# Nanobody swaps at the interface with phosphocarrier protein HPr

The target is phosphocarrier protein HPr from Clostridiaceae.

Target sequence: MIRKEFVIRNELGLHSRAAALFVKTTNKFMSDIFIERQDEKVNAKSIMGIMALGISKNSKITIVIDGPDEMEAIKALEKVINEDLLNL

Starting nanobody, numbered sequentially along the chain: EVQLVESGGGLVQAGDSLRLSCTASGRTSSIKLMAWFRQAPGKEREFVSVIVRVNGYTDYADSVRGRFSISADSAKNTVYLQMNSLKPEDTAVYYCAVNILLKGLGDNIADWFQHWGQGTQVTVSS

A model of the two together, with the target as the first chain:
Amino acid sequence: MIRKEFVIRNELGLHSRAAALFVKTTNKFMSDIFIERQDEKVNAKSIMGIMALGISKNSKITIVIDGPDEMEAIKALEKVINEDLLNL
Amino acid sequence: EVQLVESGGGLVQAGDSLRLSCTASGRTSSIKLMAWFRQAPGKEREFVSVIVRVNGYTDYADSVRGRFSISADSAKNTVYLQMNSLKPEDTAVYYCAVNILLKGLGDNIADWFQHWGQGTQVTVSS
Repeated sequence: MIRKEFVIRNELGLHSRAAALFVKTTNKFMSDIFIERQDEKVNAKSIMGIMALGISKNSKITIVIDGPDEMEAIKALEKVINEDLLNL
Repeated sequence: EVQLVESGGGLVQAGDSLRLSCTASGRTSSIKLMAWFRQAPGKEREFVSVIVRVNGYTDYADSVRGRFSISADSAKNTVYLQMNSLKPEDTAVYYCAVNILLKGLGDNIADWFQHWGQGTQVTVSS
């Protein structure tokens, strides 16, 4: 199990096409992936769950990954959040 | 804590339109999602449509996409389902549901919802 905090820096946050790219990335992995924020916890593979959180620019979130490919998943998500979403 | 009252059901002909309403009362400030589900005789309850309160994002079951439209009036705590081009297969009891807590949201979308209305019957005849 991996838990890592991120700050969402892209203009769209996790909405619209940014949410779509994020969810496309999370769905590549066998591991369970969740976003936690305060007392909220949603399946990060669900586009509806991501949209329901209303994650905007400068939001602080925790990503929780648990499964056989968790190391690969965290690396992919670090790249998405810190690089790919900023180029949308 | 949250009470839901549905209305607008009825008997219509194939090709007709119907508009369902659901009004929430009580502690409505905690509502995160509002949704419509339906259950036909002898079938499992199925997802129809959802609207996210904070940003207005909507989604639909494939069987109704392009024919049904969900909308909300935040001032009235009311969600609507506009059902166009109705088919006999749309015959069901339609339920309004709300989510008040974004926690433990699993793969079964019906389990996301804590409060449910009593349902309103929609019957579409040939």

All structures are computed, so every effect on binding is a prediction, not a measurement.

## Contacts from CDR3 and CDR2

After Leu102→Arg and Leu105→Val in the binder's CDR3, the predicted affinity is lower. Leu102 originally rests against target Glu40, Ala52 and Leu53 and shares a backbone hydrogen bond with target Lys41, while Leu105 meets target Val42. The mutant has no reliable pose, and neither swap can be blamed alone. The starting design remains the incumbent, the best so far.

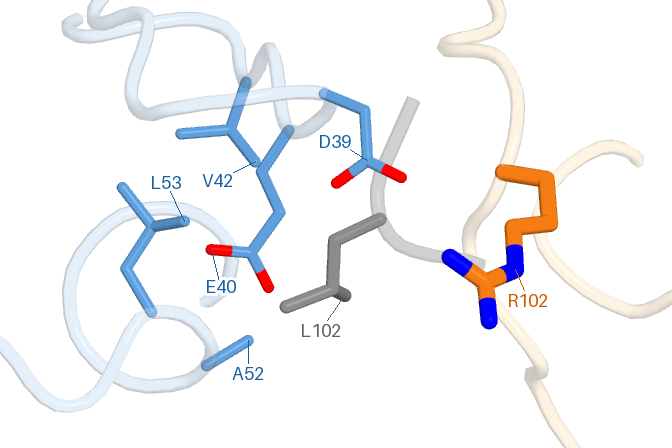
Leu102→Arg near target Glu40, Val42, Ala52 and Leu53, with the old side chain gray, the new one orange and target residues blue. Here and below, any dashes link polar atoms that lie close in one sampled model; a bond that most other predictions lack is treated as absent in the text.

Introduced into CDR2, Asn55→Asp gives a predicted affinity that is compromised. Asn55 hydrogen-bonds to the backbone of target Met51, and the mutant cannot be placed with confidence. Aspartate lacks the amide's hydrogen-bond donor, which may account for the loss.

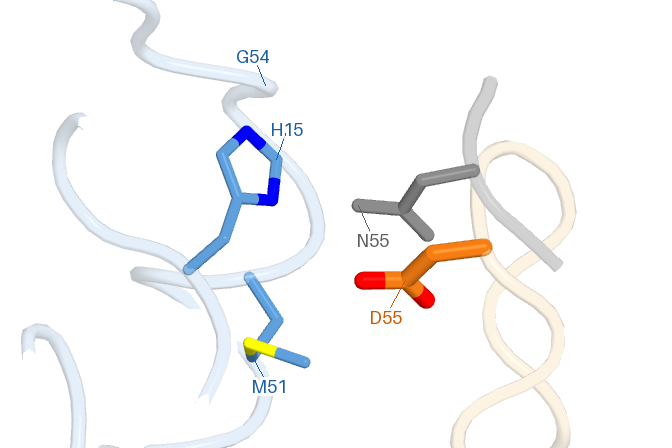
Asn55→Asp near target His15, Met51 and Gly54.

It seems from the model that the Leu105→Thr mutant binds more strongly than the incumbent, which it replaces. Leucine's packing on target Val42 gives way to glancing contacts with target Lys41, Val42 and Asn43, while binder Leu102 now reaches Val42. The smaller side chain may let the loop settle differently.

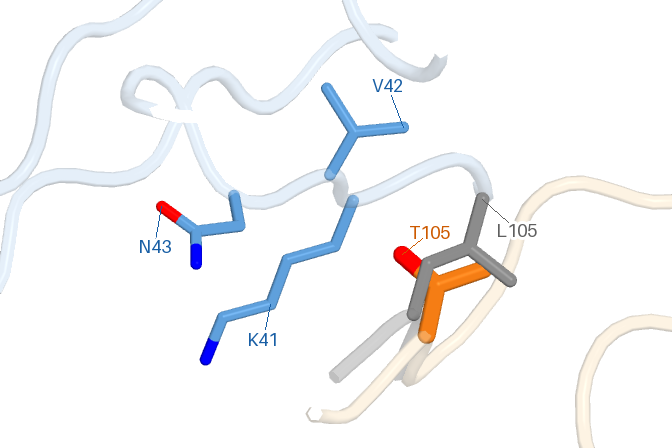
Leu105→Thr beside target Lys41, Val42 and Asn43.

After Leu102→Asp, the computed affinity is about the same, and the incumbent stays. The pose changes, however: aspartate leaves leucine's site and hydrogen-bonds to target Ser46 and the backbone of target Ile47 and Met48. The tie therefore does not show that the original site accepts a charge.

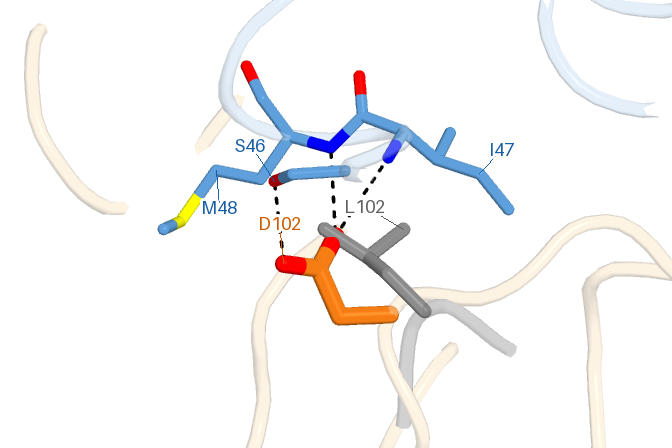
Leu102→Asp with target Ser46, Ile47 and Met48.

## Side chains facing the target helix

Introduced into CDR2, Tyr57→Glu gives a modelled affinity that is severely compromised. The tyrosine lies against target Met48 and Met51, and no dependable pose emerges with glutamate. A carboxylate is probably a poor substitute for a ring against these nonpolar side chains.

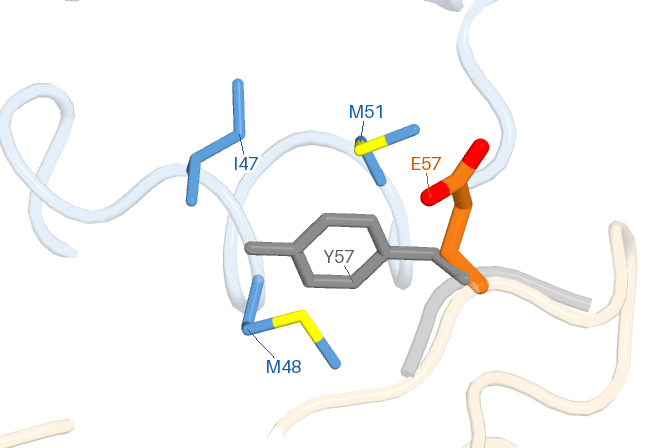
Tyr57→Glu near target Ile47, Met48 and Met51.

The Leu33→Arg mutant, altered in CDR1, is predicted to bind far less strongly than the incumbent. Leu33 contacts target Ala52, whereas the mutant's placement is uncertain. Alanine's small, nonpolar surface likely offers little to a long, charged residue.

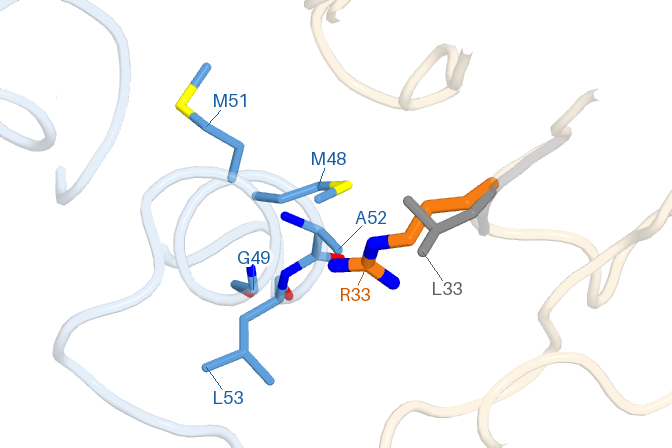
Leu33→Arg near target Met48, Gly49 and Ala52.

After Leu102→Trp, the expected affinity is much lower. Leucine sits among target Glu40, Val42, Ala52 and Leu53, where strand meets helix, and tryptophan yields no trustworthy pose. Both residues are hydrophobic, so the size or shape of the double ring is the likelier problem.

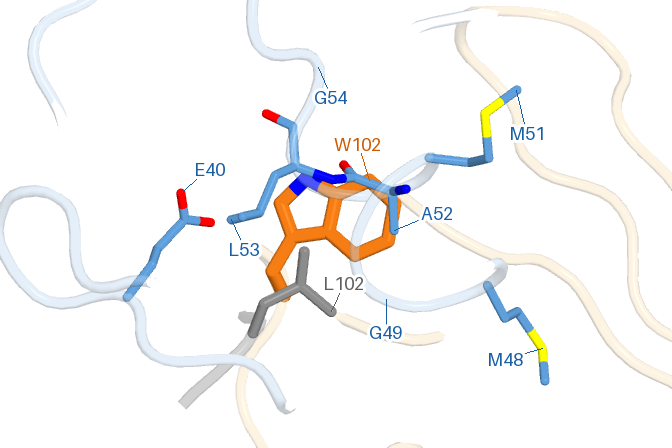
Leu102→Trp near target Glu40, Ala52 and Leu53.

## Loops along the target strand and helix

Introduced together, Val54→Arg and Gly104→Leu give a predicted affinity that is greatly improved, and both enter the incumbent. Val54 has no steady target contact, but arginine forms a salt bridge with target Glu40 and a hydrogen bond to the backbone of target Leu53, despite the like charge of target Arg37 nearby. Gly104 only grazes target Lys41, whereas leucine pairs its backbone with target Lys41 and Asn43 and packs against target Val42.

Elsewhere, binder Phe47 gains target Met48, and binder Thr105 gains target Phe34 and Lys41. Binder Lys32 loses its salt bridge to target Glu40, and binder Leu33 and Leu102 loosen from target Ala52 and Val42, respectively. Charge pairing and a less flexible CDR3 may both help, but their shares cannot be separated.

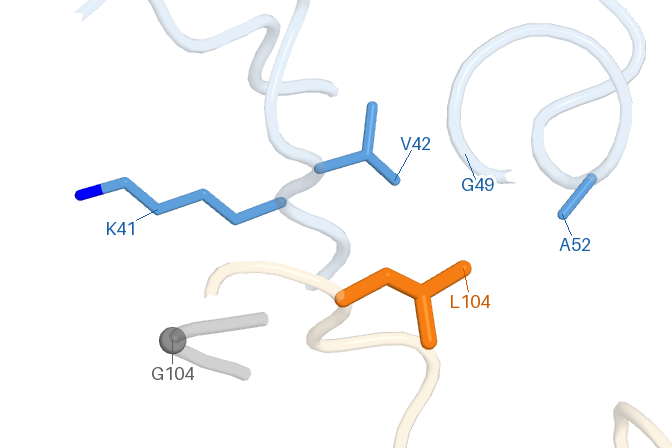
Gly104→Leu with target Lys41, Val42, Gly49 and Ala52.

In the model, the Asp107→Asn mutant seems to bind about as strongly as the incumbent. A faint contact with target Asn43 becomes a hydrogen bond, perhaps one worth little more than the bonds to water it displaces. The swap is not kept.

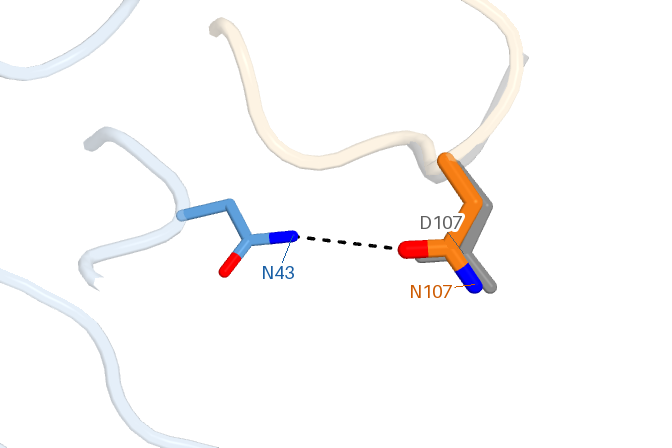
Asp107→Asn beside target Asn43.

After Arg54→Trp and Leu101→Ser, the computed affinity is lower. Tryptophan trades arginine's contacts for packing on target Gly54 and a hydrogen bond to the backbone of target Ala52, a residue that binder Leu102 now also meets. Binder position 101 only skims the target around Asp39 in either form. The missing salt bridge is a plausible cause, though neither swap is tested alone.

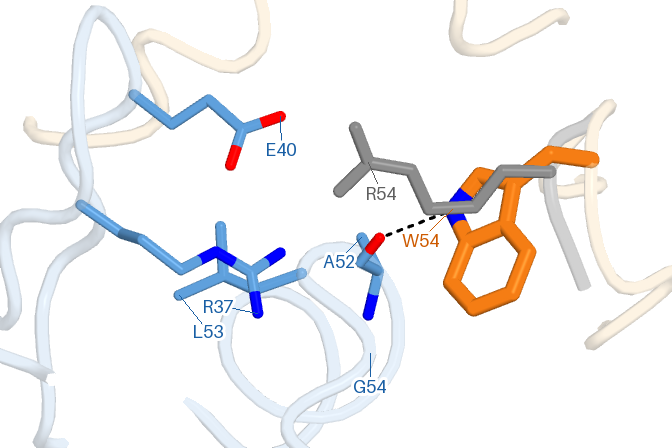
Arg54→Trp near target Arg37, Glu40, Ala52 and Gly54.

Introduced into the binder, Leu33→Trp and Tyr57→Asp leave the predicted affinity badly compromised. In the incumbent, Leu33 lightly touches target Ala52 and Tyr57 leans on target Met51; the mutant has no reliable pose. The result echoes the earlier acidic swap at position 57, although tryptophan's bulk may also contribute.

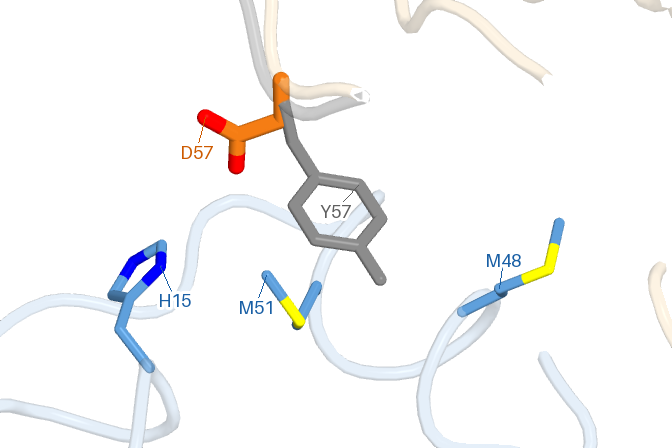
Tyr57→Asp near target His15, Met48 and Met51.

The mutant carrying Val52→Leu and Leu104→His is expected to bind far less strongly than the incumbent. Binder Leu52 adds target Met51 to valine's contact with target Ala52. Histidine keeps the backbone bond to target Lys41 but loses target Asn43 and Val42. Binder Lys32 replaces Arg54 as the partner of target Glu40, and binder Phe47 leaves target Met48 as binder Leu33 moves onto the helix. The added helix packing apparently cannot offset these losses.

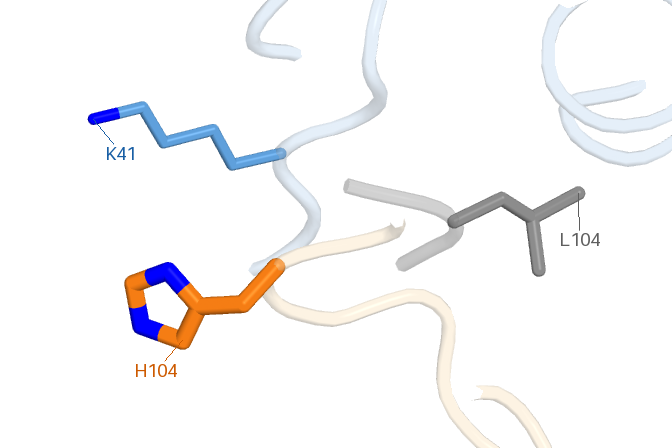
Leu104→His beside target Lys41.

After Thr105→Gly, the modelled affinity is much lower. Threonine packs against target Phe34 and Lys41, while glycine merely brushes these residues and target Asn43. Although threonine outperforms the larger leucine, removing the side chain altogether probably costs packing and makes the loop too flexible.

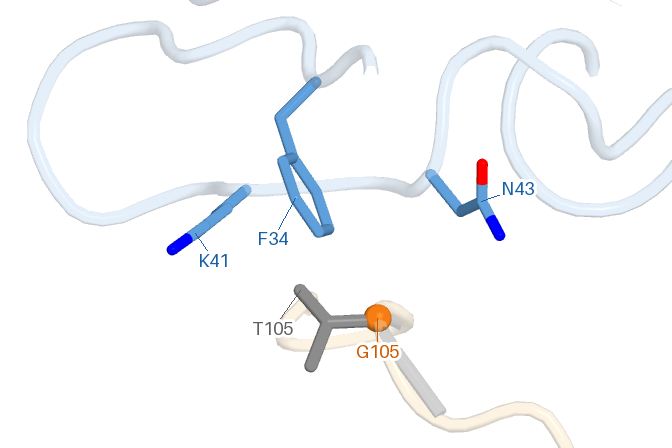
Thr105→Gly near target Phe34, Lys41 and Asn43.

## Around the junction of strand and helix

Introduced into CDR3, Leu102→Phe gives a predicted affinity that is improved, and this mutant becomes the incumbent. Phenylalanine retains the packing on target Glu40 and Leu53 and the backbone bond to target Lys41, and adds target Val42 and Ala52. The hydrogen bond from binder Asn55 shifts from the backbone of target Met51 to that of Ala52. A single ring appears to fill this largely nonpolar site better than leucine, without tryptophan's bulk.

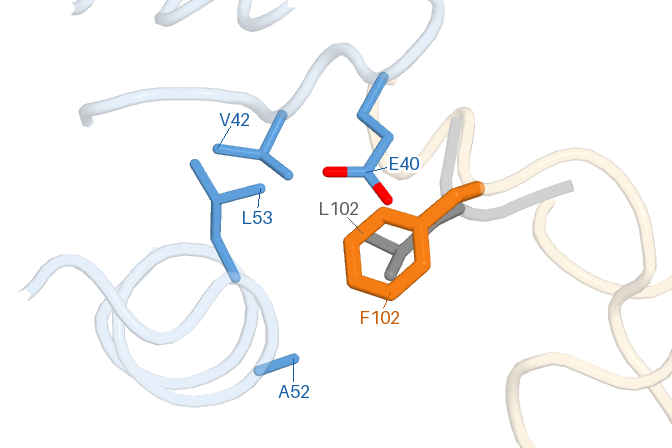
Leu102→Phe among target Glu40, Val42, Ala52 and Leu53.

It seems from the prediction that the mutant with Arg54→Lys and Leu104→Tyr binds far less strongly than the incumbent. Lysine keeps the positive charge but contacts target Gly54 instead of bridging to target Glu40. Tyrosine lies against target Phe34 and Lys41, keeping the backbone bond to Lys41 but giving up target Val42 and Asn43. Binder Phe47 and Asp59 both leave target Met48, and binder Asn55 loses its hydrogen bond. New contacts from binder Lys32, Leu33 and Val52 apparently do not compensate.

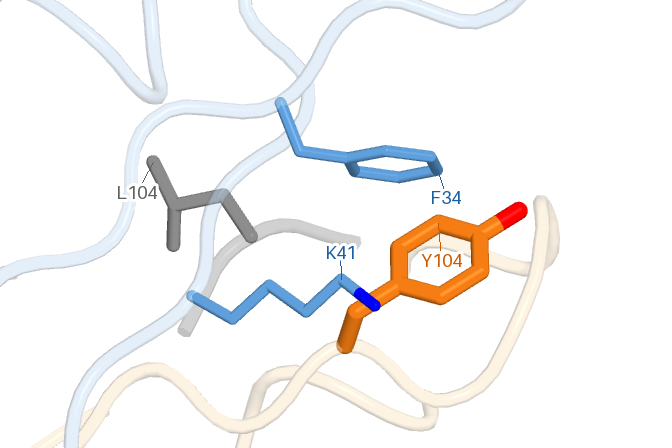
Leu104→Tyr beside target Phe34 and Lys41.

After Arg54→Tyr and Phe102→Asn, the computed affinity is much lower. No convincing pose remains. The pair removes both the charge that meets target Glu40 and the ring that spans target Val42, Ala52 and Leu53, and either loss could matter.

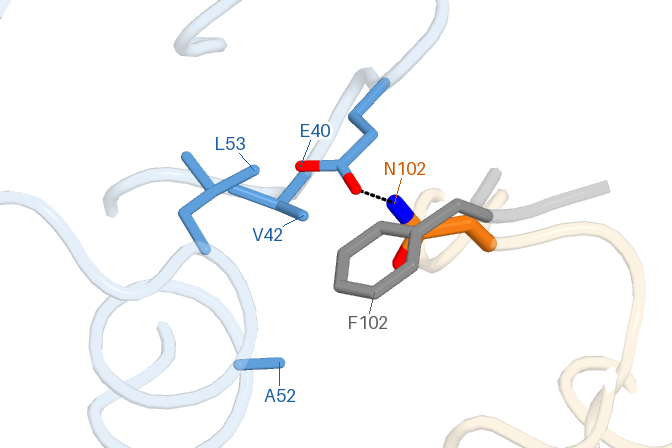
Phe102→Asn near target Glu40, Val42, Ala52 and Leu53.

Introduced into CDR2, Tyr57→Phe gives an expected affinity that is conserved, and the incumbent keeps tyrosine. Phenylalanine still covers target Met51 and also reaches target Ala52. Taken with the acidic swaps at this position, this suggests that the ring matters and the hydroxyl is dispensable.

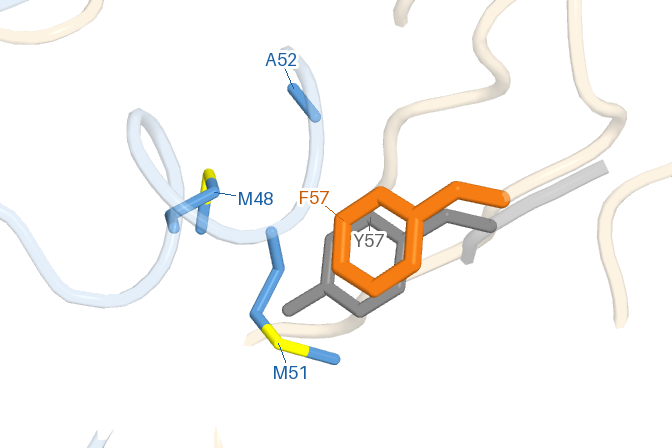
Tyr57→Phe near target Met48, Met51 and Ala52.

The Leu104→Phe mutant is predicted to bind far less strongly than the incumbent. Leucine packs against target Val42 while its backbone pairs with target Lys41 and Asn43, but the mutant cannot be positioned reliably. A rigid ring may disrupt that pairing, which would also fit the double mutants carrying histidine or tyrosine here.

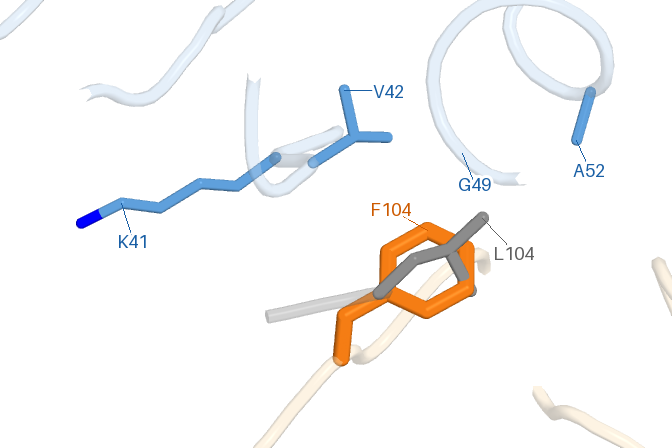
Leu104→Phe near target Lys41, Val42, Gly49 and Ala52.

## The whole interface

The best design carries Val54→Arg, Leu102→Phe, Gly104→Leu and Leu105→Thr. Its interface is modelled with confidence, and its predicted binding is far better than that of the start.

Final sequence: EVQLVESGGGLVQAGDSLRLSCTASGRTSSIKLMAWFRQAPGKEREFVSVIVRRNGYTDYADSVRGRFSISADSAKNTVYLQMNSLKPEDTAVYYCAVNILFKLTGDNIADWFQHWGQGTQVTVSS

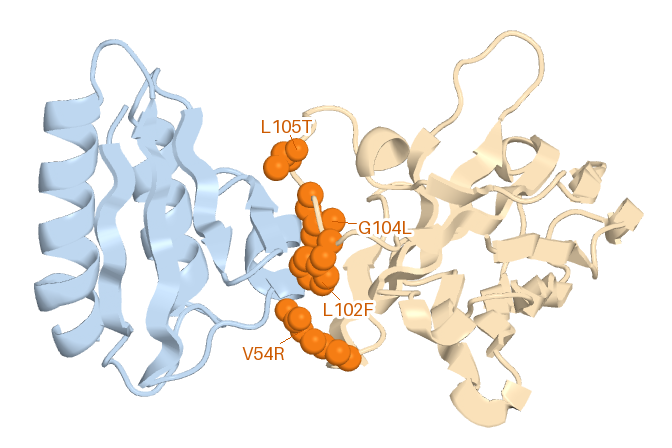
The final complex, with the target pale blue, the binder pale orange and the side chains that differ from the start as orange spheres.

The predictions favor a CDR3 that pairs its backbone with target Lys41 and Asn43 and surrounds target Val42 with well-sized side chains: phenylalanine at binder position 102, leucine at 104 and threonine at 105. They also favor binder Arg54 opposite target Glu40, although every swap at that position comes paired with another. Over the target helix, they favor a largely nonpolar cover for Met48, Met51 and Ala52, including an aromatic ring at binder position 57, with the neutral amide of binder Asn55 bonding to the target backbone.

In the binder, the predictions argue against acidic residues at 55 and 57, arginine at 33, tryptophan at 102, aromatic rings at 104 and glycine at 105.